Biochemist: The target is a polymer-forming cytoskeletal protein from Thermodesulfobacteriales, or possibly one domain of it: MIFKRGGPEDINGYIGSGLKLEGKLSFPGKVRFEGEMQGELRGDFLIIGEKGRIVGEVEAKEIICAGEIEGRLRCQNLCLRKTARIRGEIFTDKLAVEEGARIEGQIKAVEEVQTPPLTGVKGAA

The starting binder is a nanobody: QLQLVESGGGLVQAGGSMRLSCAASRNISRANVGWHRQAPGKQRELVAKILYSYILYADSVKGRFTISRDNTKNTVYLQMNSLKVEDTAVYYCAATFFFSEIDYWGQGTQVTVSS

Computed backbone of the complex, before any changes:
């Protein structure tokens, strides 16, 4: 299935609403995810839309999330939109949180922290 | 290295109940853990799996079996109710970690359901 819309600024891939996936997905470039998944998702720039639902672990350089994730997120830059719902752990250097986003769990600096303070219950946006 | 040890199997009468345990030698809270079974002369089949709050059952056991996890004990359970003779099999615990190529399996525990 081909999701490219051309151009380097455009999304290189699109996982549509209604797709249900289990396993390991890895993408280069920018990908928009609106499906349901149990497993691991790895990429460069990941946009998780409002219909996106992931149970498992997500690793990317940048994540913009408006959907639901249960598990662990690891990235350099994370933007949580107002509809985002995260349960579990967030490891990121930079965090932007829109009013309305919800996080149930912990936010940790990307530097490994063995007993981190609970500083990311709510982020600044 | 992860070790998985199943326990709780044995002989039970049809209509009865049994609880299997899968004890892990280290933390499996972030693992995709499943119960599989293999009856004599049949292929191994998935019975149930658990990944965080996501739970999946085989159609043949829905409503009768319940998978659960106690992360403080590194243990996954399979509560089996309303057992049938066709549930007779060796039950195996399996775990897969994210971003890993290795699947871990226990040695299995026998469940025998007599009529």
């Amino acid at each position: 299935m081909i999701f490219k819309r051309g151009g380097p600024e455009d999304i290189n891939g699109y996982i549509g609403s209604g797709l249900k996936l289990e396993g390991k997905l890895s993408f280069p470039g920018k990908v928009r995810f609106e499906g349901e998944m149990q497993g691991e998702l790895r990429g460069d720039f990941l946009i998780i839309g409002e219909k996106g639902r992931i149970v498992g672990e997500v690793e990317a350089k940048e994540i913009i999330c408006a959907g639901e994730i249960e598990g662990r997120l690891r990235c350099q830059n994370l933007c949580l939109r107002k509809t985002a719902r995260i349960r579990g752990e967030i490891f990121t250097d930079k965090l932007a949180v829109e009013e309305g986003a919800r996080i149930e769990g912990q936010i940790k600096a990307v530097e490994e922290v063995q007993t981190p303070p609970l500083t990311g219950v709510k982020g600044a946006a | 290295q992860l070790q998985l040890v199943e326990s709780g199997g044995g002989l039970v009468q049809a209509g009865g109940s049994m609880r299997l345990s899968c004890a892990a030698s280290r933390n499996i809270s972030r693992a995709n853990v499943g119960w599989h079974r293999q009856a004599p002369g049949k292929q191994r089949e998935l019975v149930a799996k658990i990944l965080y709050s996501y739970i999946l059952y085989a159609d043949s056991v829905k409503g009768r079996f319940t998978i659960s996890r106690d992360n403080t004990k590194n243990t996954v359970y399979l509560q089996m109710n309303s057992l049938k003779v066709e549930d007779t099999a060796v039950y195996y615990c399996a775990a897969t970690f994210f971003f890993s190529e290795i699947d871990y399996w226990g040695q299995g525990t026998q469940v025998t359901v007599s009529s």

Where do they meet?

Structural biologist: Mostly on target strands, where Glu22, Glu40, Glu57 and Glu70 accompany Lys24, Arg72, Val55 and several glycines. The nanobody contributes Arg30 from CDR1, a CDR2 stretch around Tyr52, and Phe98 to Ser100 from CDR3. Numbering is sequential along each chain. Every structure and outcome here is computed, not measured.

Biochemist: Does the binder hold on more tightly with lysine in place of Leu56?

Structural biologist: Yes, in the prediction. This CDR2 leucine has no stable partner, whereas lysine forms a salt bridge with target Glu22, probably benefiting from the opposite charge. This mutant becomes the parent sequence, the one we build on and compare against until another beats it.

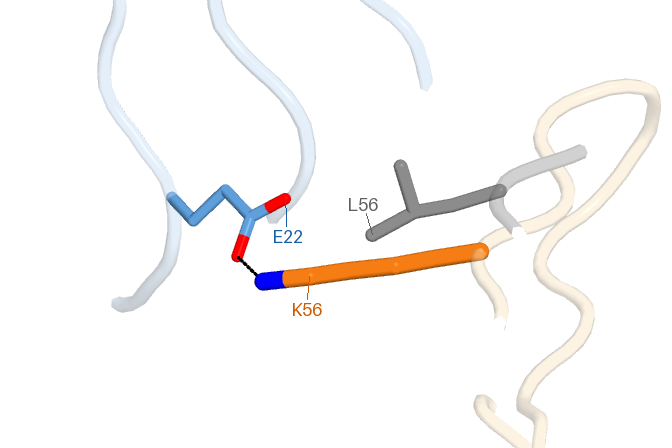
Lysine (orange) in place of Leu56 (gray), with target Glu22 (blue). In every panel, a dashed line is a polar contact in that particular model; a bond that most other predictions lack is treated as absent in the text.

Biochemist: Does histidine in place of Phe99 reduce affinity?

Structural biologist: Yes, predicted affinity drops. Phenylalanine lies against target Glu40, Arg42, Glu57, Val58 and Glu59. The smaller, more polar histidine hydrogen-bonds to Glu40 but loses that packing, and binder Tyr52 loses its hydrogen bond to Glu57.

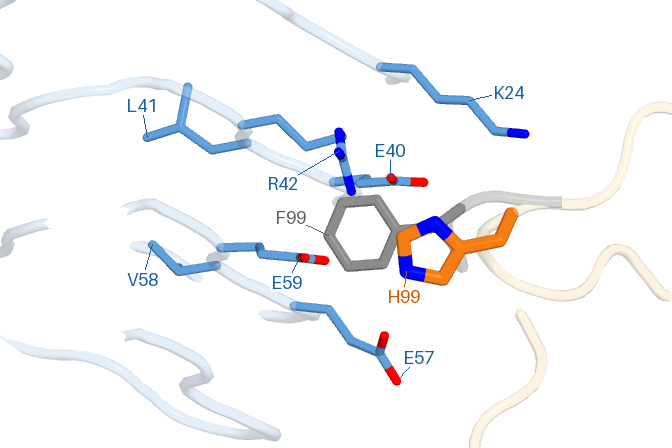
Histidine in place of Phe99, with target Glu40, Arg42, Glu57 and Glu59.

Biochemist: Is the mutant with glutamine in place of Tyr54 stronger or weaker?

Structural biologist: Much weaker, as modelled. Both residues rest against target Gln38 and Val55, so the contacts alone don't explain it. Perhaps this CDR2 position needs a broad ring to cover them well.

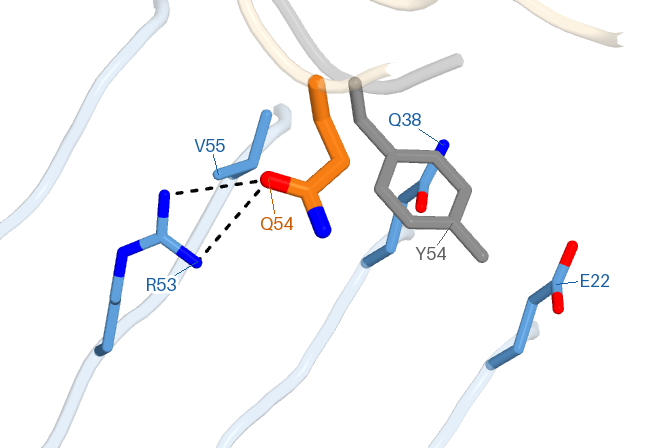
Glutamine in place of Tyr54, with target Gln38 and Val55.

Biochemist: Does the binder retain less affinity with alanine in place of Arg30?

Structural biologist: Yes, far less is predicted. Arginine makes a salt bridge with target Glu57 and leans on target Arg72 despite their like charges. Alanine has neither its charge nor its reach, though the mutant cannot be placed reliably enough to describe its contacts.

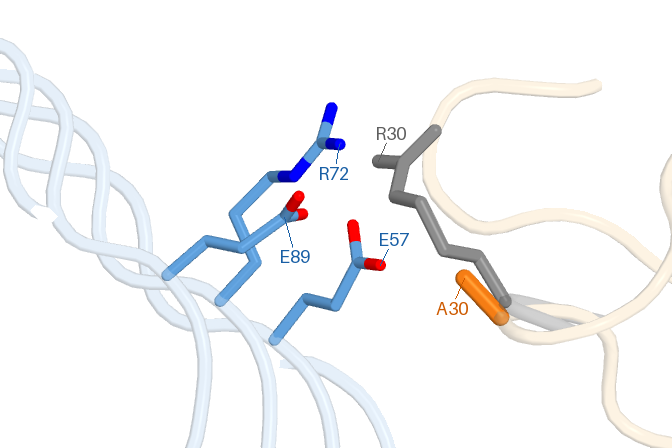
Alanine in place of Arg30, overlaid on the parent pose, with target Glu57 and Arg72.

Biochemist: Will the target be bound less tightly with lysine in place of Tyr54?

Structural biologist: Yes, less tightly in the model. Lysine keeps contact with target Gln38 but gives up Val55. A thin, charged chain probably covers that hydrophobic spot less well than a ring.

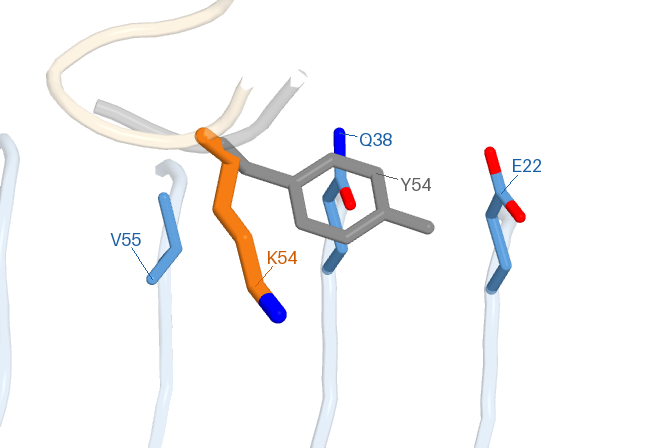
Lysine in place of Tyr54, with target Glu22, Gln38 and Val55.

Biochemist: How does binding shift, if at all, with asparagine in place of Ser53 and leucine in place of Lys56?

Structural biologist: Predicted binding shifts sharply downward. In the parent sequence, Ser53 hydrogen-bonds to target Glu70 and Lys56 pairs with target Glu22. Leucine cannot make that salt bridge, but with two swaps and no dependable structure, the blame can't be divided.

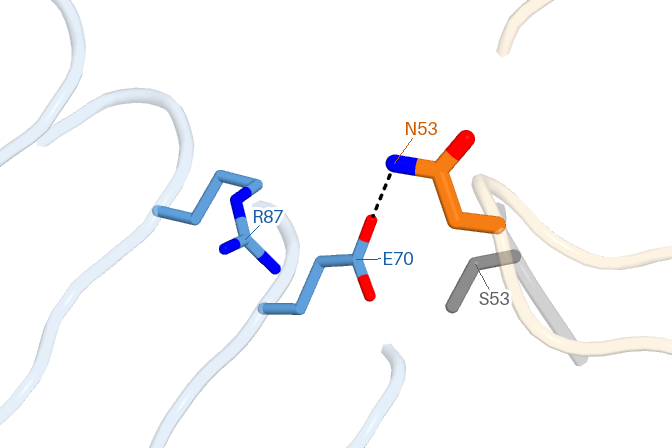
Asparagine in place of Ser53, with target Glu70 and Arg87.

Biochemist: Does the grip tighten with aspartate in place of Ser53 and histidine in place of Tyr54?

Structural biologist: Seemingly not; the computed grip loosens greatly, and the binder's placement is uncertain. Aspartate might repel target Glu70, and histidine might cover target Val55 poorly, but their effects can't be separated.

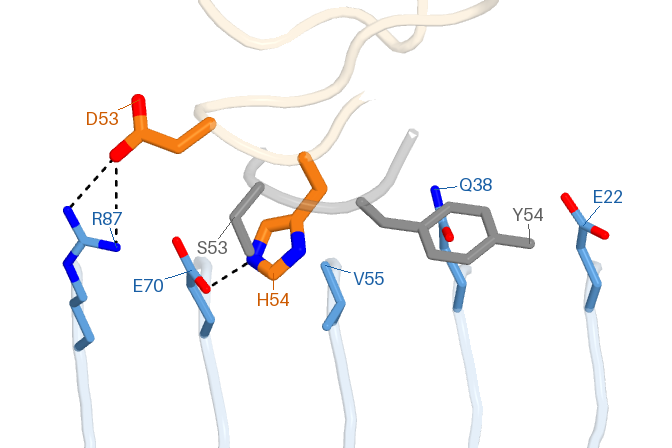
Aspartate and histidine in place of Ser53 and Tyr54, with target Gln38, Val55 and Glu70.

Biochemist: Does asparagine in place of Phe98 reduce affinity?

Structural biologist: Yes, it is expected to. The ring covers target Gly39, Glu40, Gly56 and Glu57. With small, polar asparagine, the binder sits differently, and this residue makes a backbone hydrogen bond to target Arg72, apparently a poor exchange.

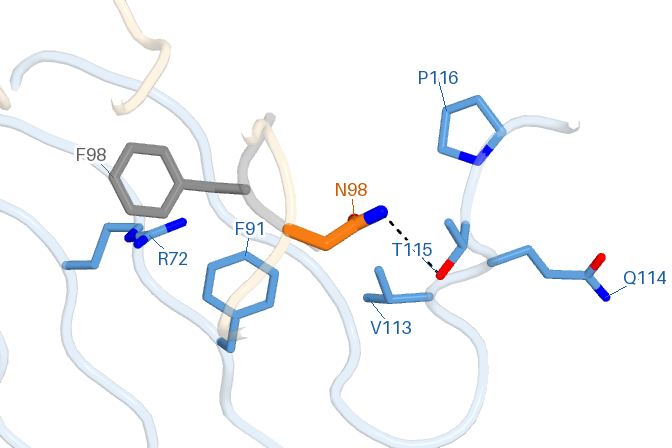
Asparagine in place of Phe98, with the parent overlaid on the mutant's pose and target Arg72 and Phe91 drawn.

Biochemist: Is the binder stronger or weaker with glycine in place of Arg30?

Structural biologist: Weaker, by prediction. Glycine only grazes target Glu57 and Arg72. The salt bridge goes, as does binder Tyr52's hydrogen bond to Glu57. Both swaps here suggest that arginine's length and charge matter, though the contacts don't say why alanine fares worse.

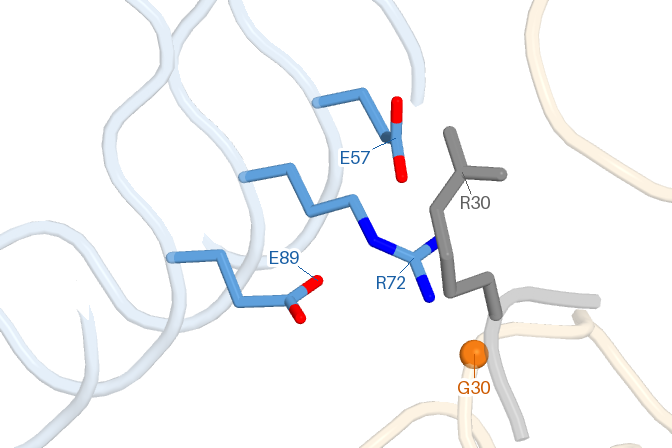
Glycine in place of Arg30, with target Glu57 and Arg72.

Biochemist: With proline in place of Phe98 and aspartate in place of Glu101, is less affinity retained?

Structural biologist: No, the mutant is predicted to hold more. Proline sits against target Glu40 and Glu57, without the ring's glycine contacts. Glu101 hardly meets target Lys24, whereas the shorter aspartate forms a salt bridge with it. Binder Leu51 loses contact with target Gln38. Either swap could be helping, and both enter the parent sequence.

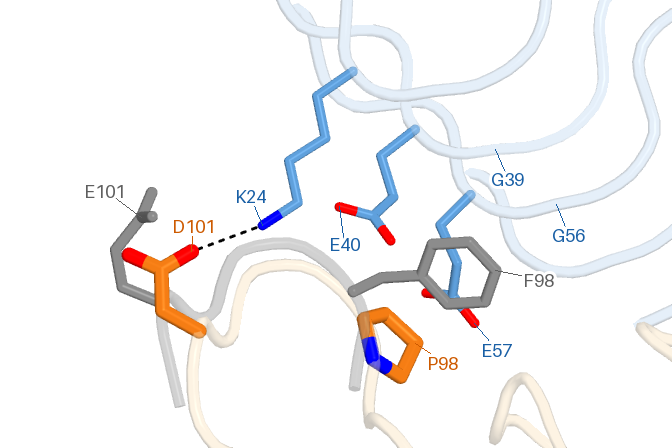
Proline and aspartate in place of Phe98 and Glu101, with target Lys24, Glu40 and Glu57.

Biochemist: Will binding be less tight with arginine in place of Ser53 and aspartate in place of Ser100?

Structural biologist: Yes, as computed. Arginine touches target Glu70 without serine's hydrogen bonds and brings its positive charge near target Arg87. Aspartate keeps the backbone hydrogen bond to target Lys24. Binder Leu51 gains contact with target Gln38 and Val55, while binder Pro98 loses target Glu40. Lost bonds and repulsion are plausible causes, but neither swap is isolated.

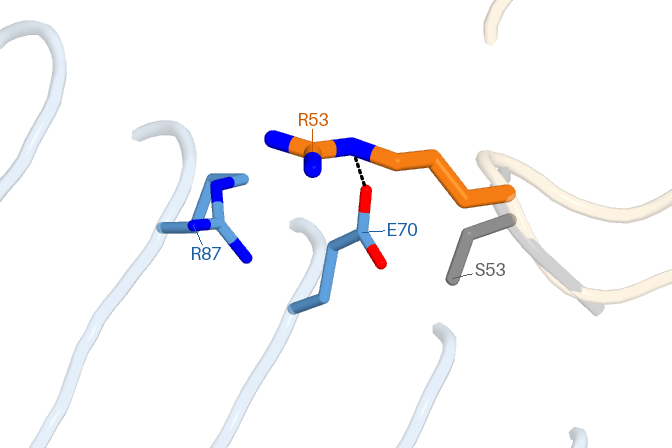
Arginine in place of Ser53, with target Glu70 and Arg87.

Biochemist: Can you tell me how binding shifts with tryptophan in place of Tyr54?

Structural biologist: Upward, in the prediction. The larger ring keeps target Gln38 and Val55 and also reaches Glu22, while binder Leu51 settles against Val55. Broad aromatic coverage seems to suit this spot, which also fits the glutamine and lysine results. Trp54 joins the parent sequence.

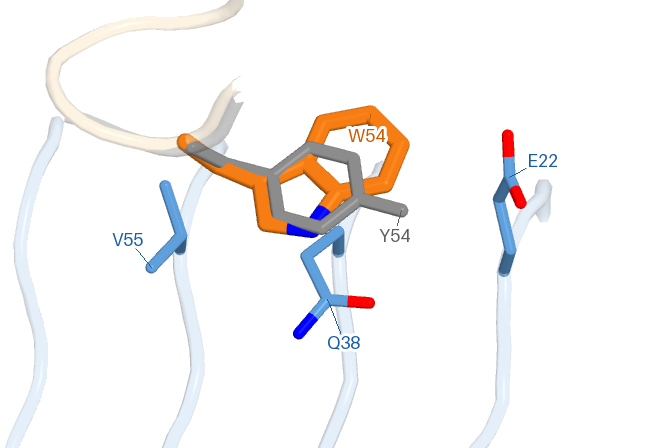
Tryptophan in place of Tyr54, with target Glu22, Gln38 and Val55.

Biochemist: Does the binder hold on more tightly with lysine in place of Tyr52?

Structural biologist: Seemingly not; its modelled hold is far looser. Tyrosine spreads over target Val55, Gly56, Glu70 and Gly71 and hydrogen-bonds to Glu57. No trustworthy arrangement emerges for the mutant. Glycines leave backbone exposed for a flat ring to cover, and positive charge is presumably no substitute, even among glutamates.

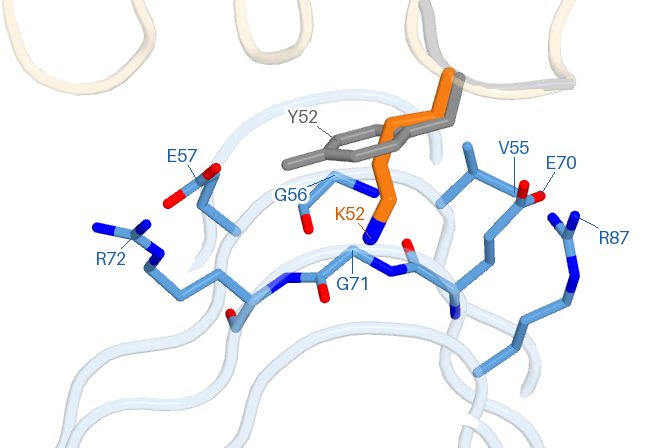
Lysine in place of Tyr52, overlaid on the parent pose, with target Val55, Gly56, Glu57, Glu70 and Gly71.

Biochemist: Does putting phenylalanine back in place of Pro98 reduce affinity?

Structural biologist: Yes, predicted affinity falls steeply. The ring regains target Gly39 and Gly56 while keeping Glu40 and Glu57, so the contacts don't account for it. This single swap shows that proline matters in this parent sequence, perhaps by restraining CDR3 in a suitable shape.

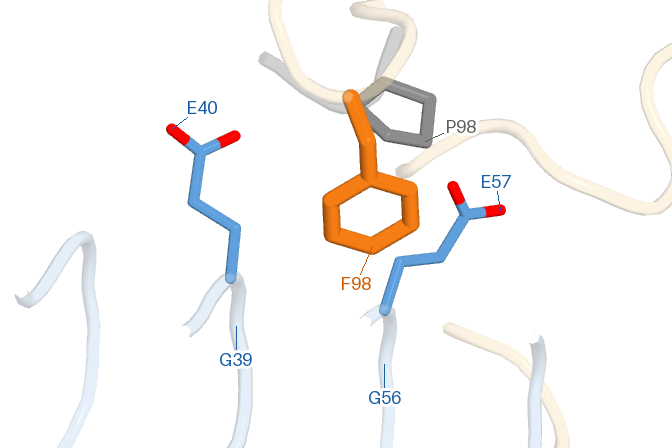
Phenylalanine in place of Pro98, with target Gly39, Glu40, Gly56 and Glu57.

Biochemist: Is the mutant with tyrosine in place of Phe99 stronger or weaker?

Structural biologist: Weaker, in the model. It keeps the backbone hydrogen bond to target Glu40 and most packing, but hydrogen-bonds to target Glu59 instead of resting against it. Binder Pro98 loses Glu40, and binder Leu51 gains target Gln38. The new bond may not repay the cost of stripping water from the hydroxyl.

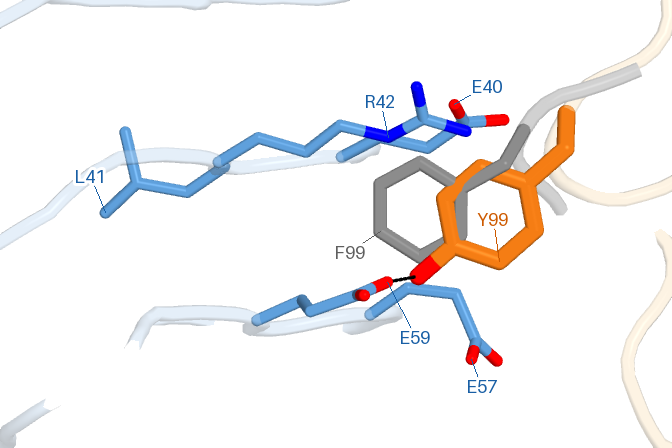
Tyrosine in place of Phe99, with target Glu40, Arg42, Glu57 and Glu59.

Biochemist: Does the binder retain less affinity with histidine in place of Pro98?

Structural biologist: Yes, far less is expected. The binder shifts, and histidine only brushes target Arg72 and Phe91, leaving proline's partners Glu40 and Glu57. Binder Arg30 switches its salt bridge from Glu57 to target Glu89, and binder Trp54 gains target Gly39. Binder Lys49 loses its salt bridge to target Glu22, and Leu51 its contact with target Val55. That again fits proline shaping the loop.

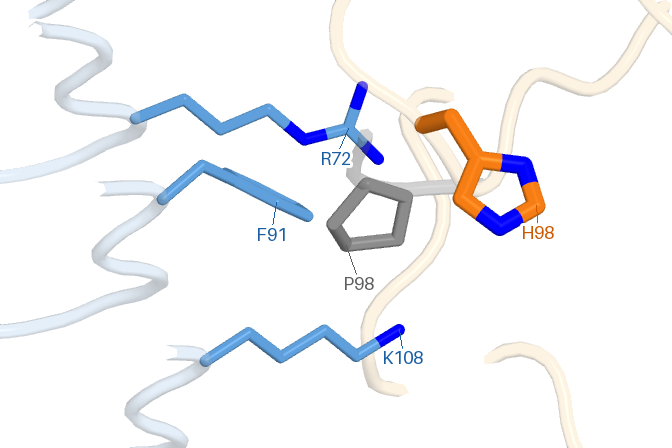
Histidine in place of Pro98, with the parent overlaid on the mutant's pose and target Arg72 and Phe91 drawn.

Biochemist: Which design comes out best overall?

Structural biologist: The one carrying Trp54, Lys56, Pro98 and Asp101, which has a confidently modelled interface and is predicted to bind far better than the start: QLQLVESGGGLVQAGGSMRLSCAASRNISRANVGWHRQAPGKQRELVAKILYSWIKYADSVKGRFTISRDNTKNTVYLQMNSLKVEDTAVYYCAATFPFSDIDYWGQGTQVTVSS

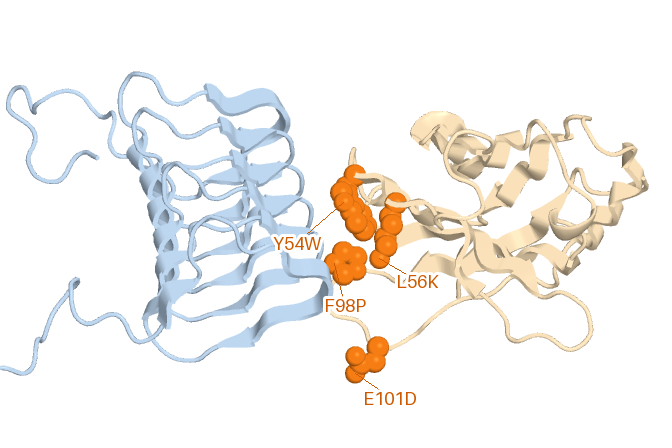
The final complex, with the target pale blue, the binder pale orange and side chains that differ from the start as orange spheres.

Biochemist: So what does this target want from a binder?

Structural biologist: The predictions favor aromatic rings laid across its strands: binder Tyr52 over target Val55 and the glycines, tryptophan at 54 over Glu22, Gln38 and Val55, and phenylalanine at 99 against Glu40, Arg42, Glu57 and Glu59. They also favor proline at 98, and well-placed charges: binder Arg30 opposite target Glu57, and binder Lys49 and Lys56 opposite Glu22. Binder Ser53 bonding to target Glu70 and binder Asp101 pairing with target Lys24 look worth keeping, though neither is varied alone.

They disfavor shortening Arg30, trading the CDR2 rings for flexible polar chains, making the ring at 99 more polar, and putting an aromatic in place of Pro98. Larger or charged residues at 53 are suspect too. On this acidic surface, lysine appears to help where it adds a salt bridge without displacing a ring.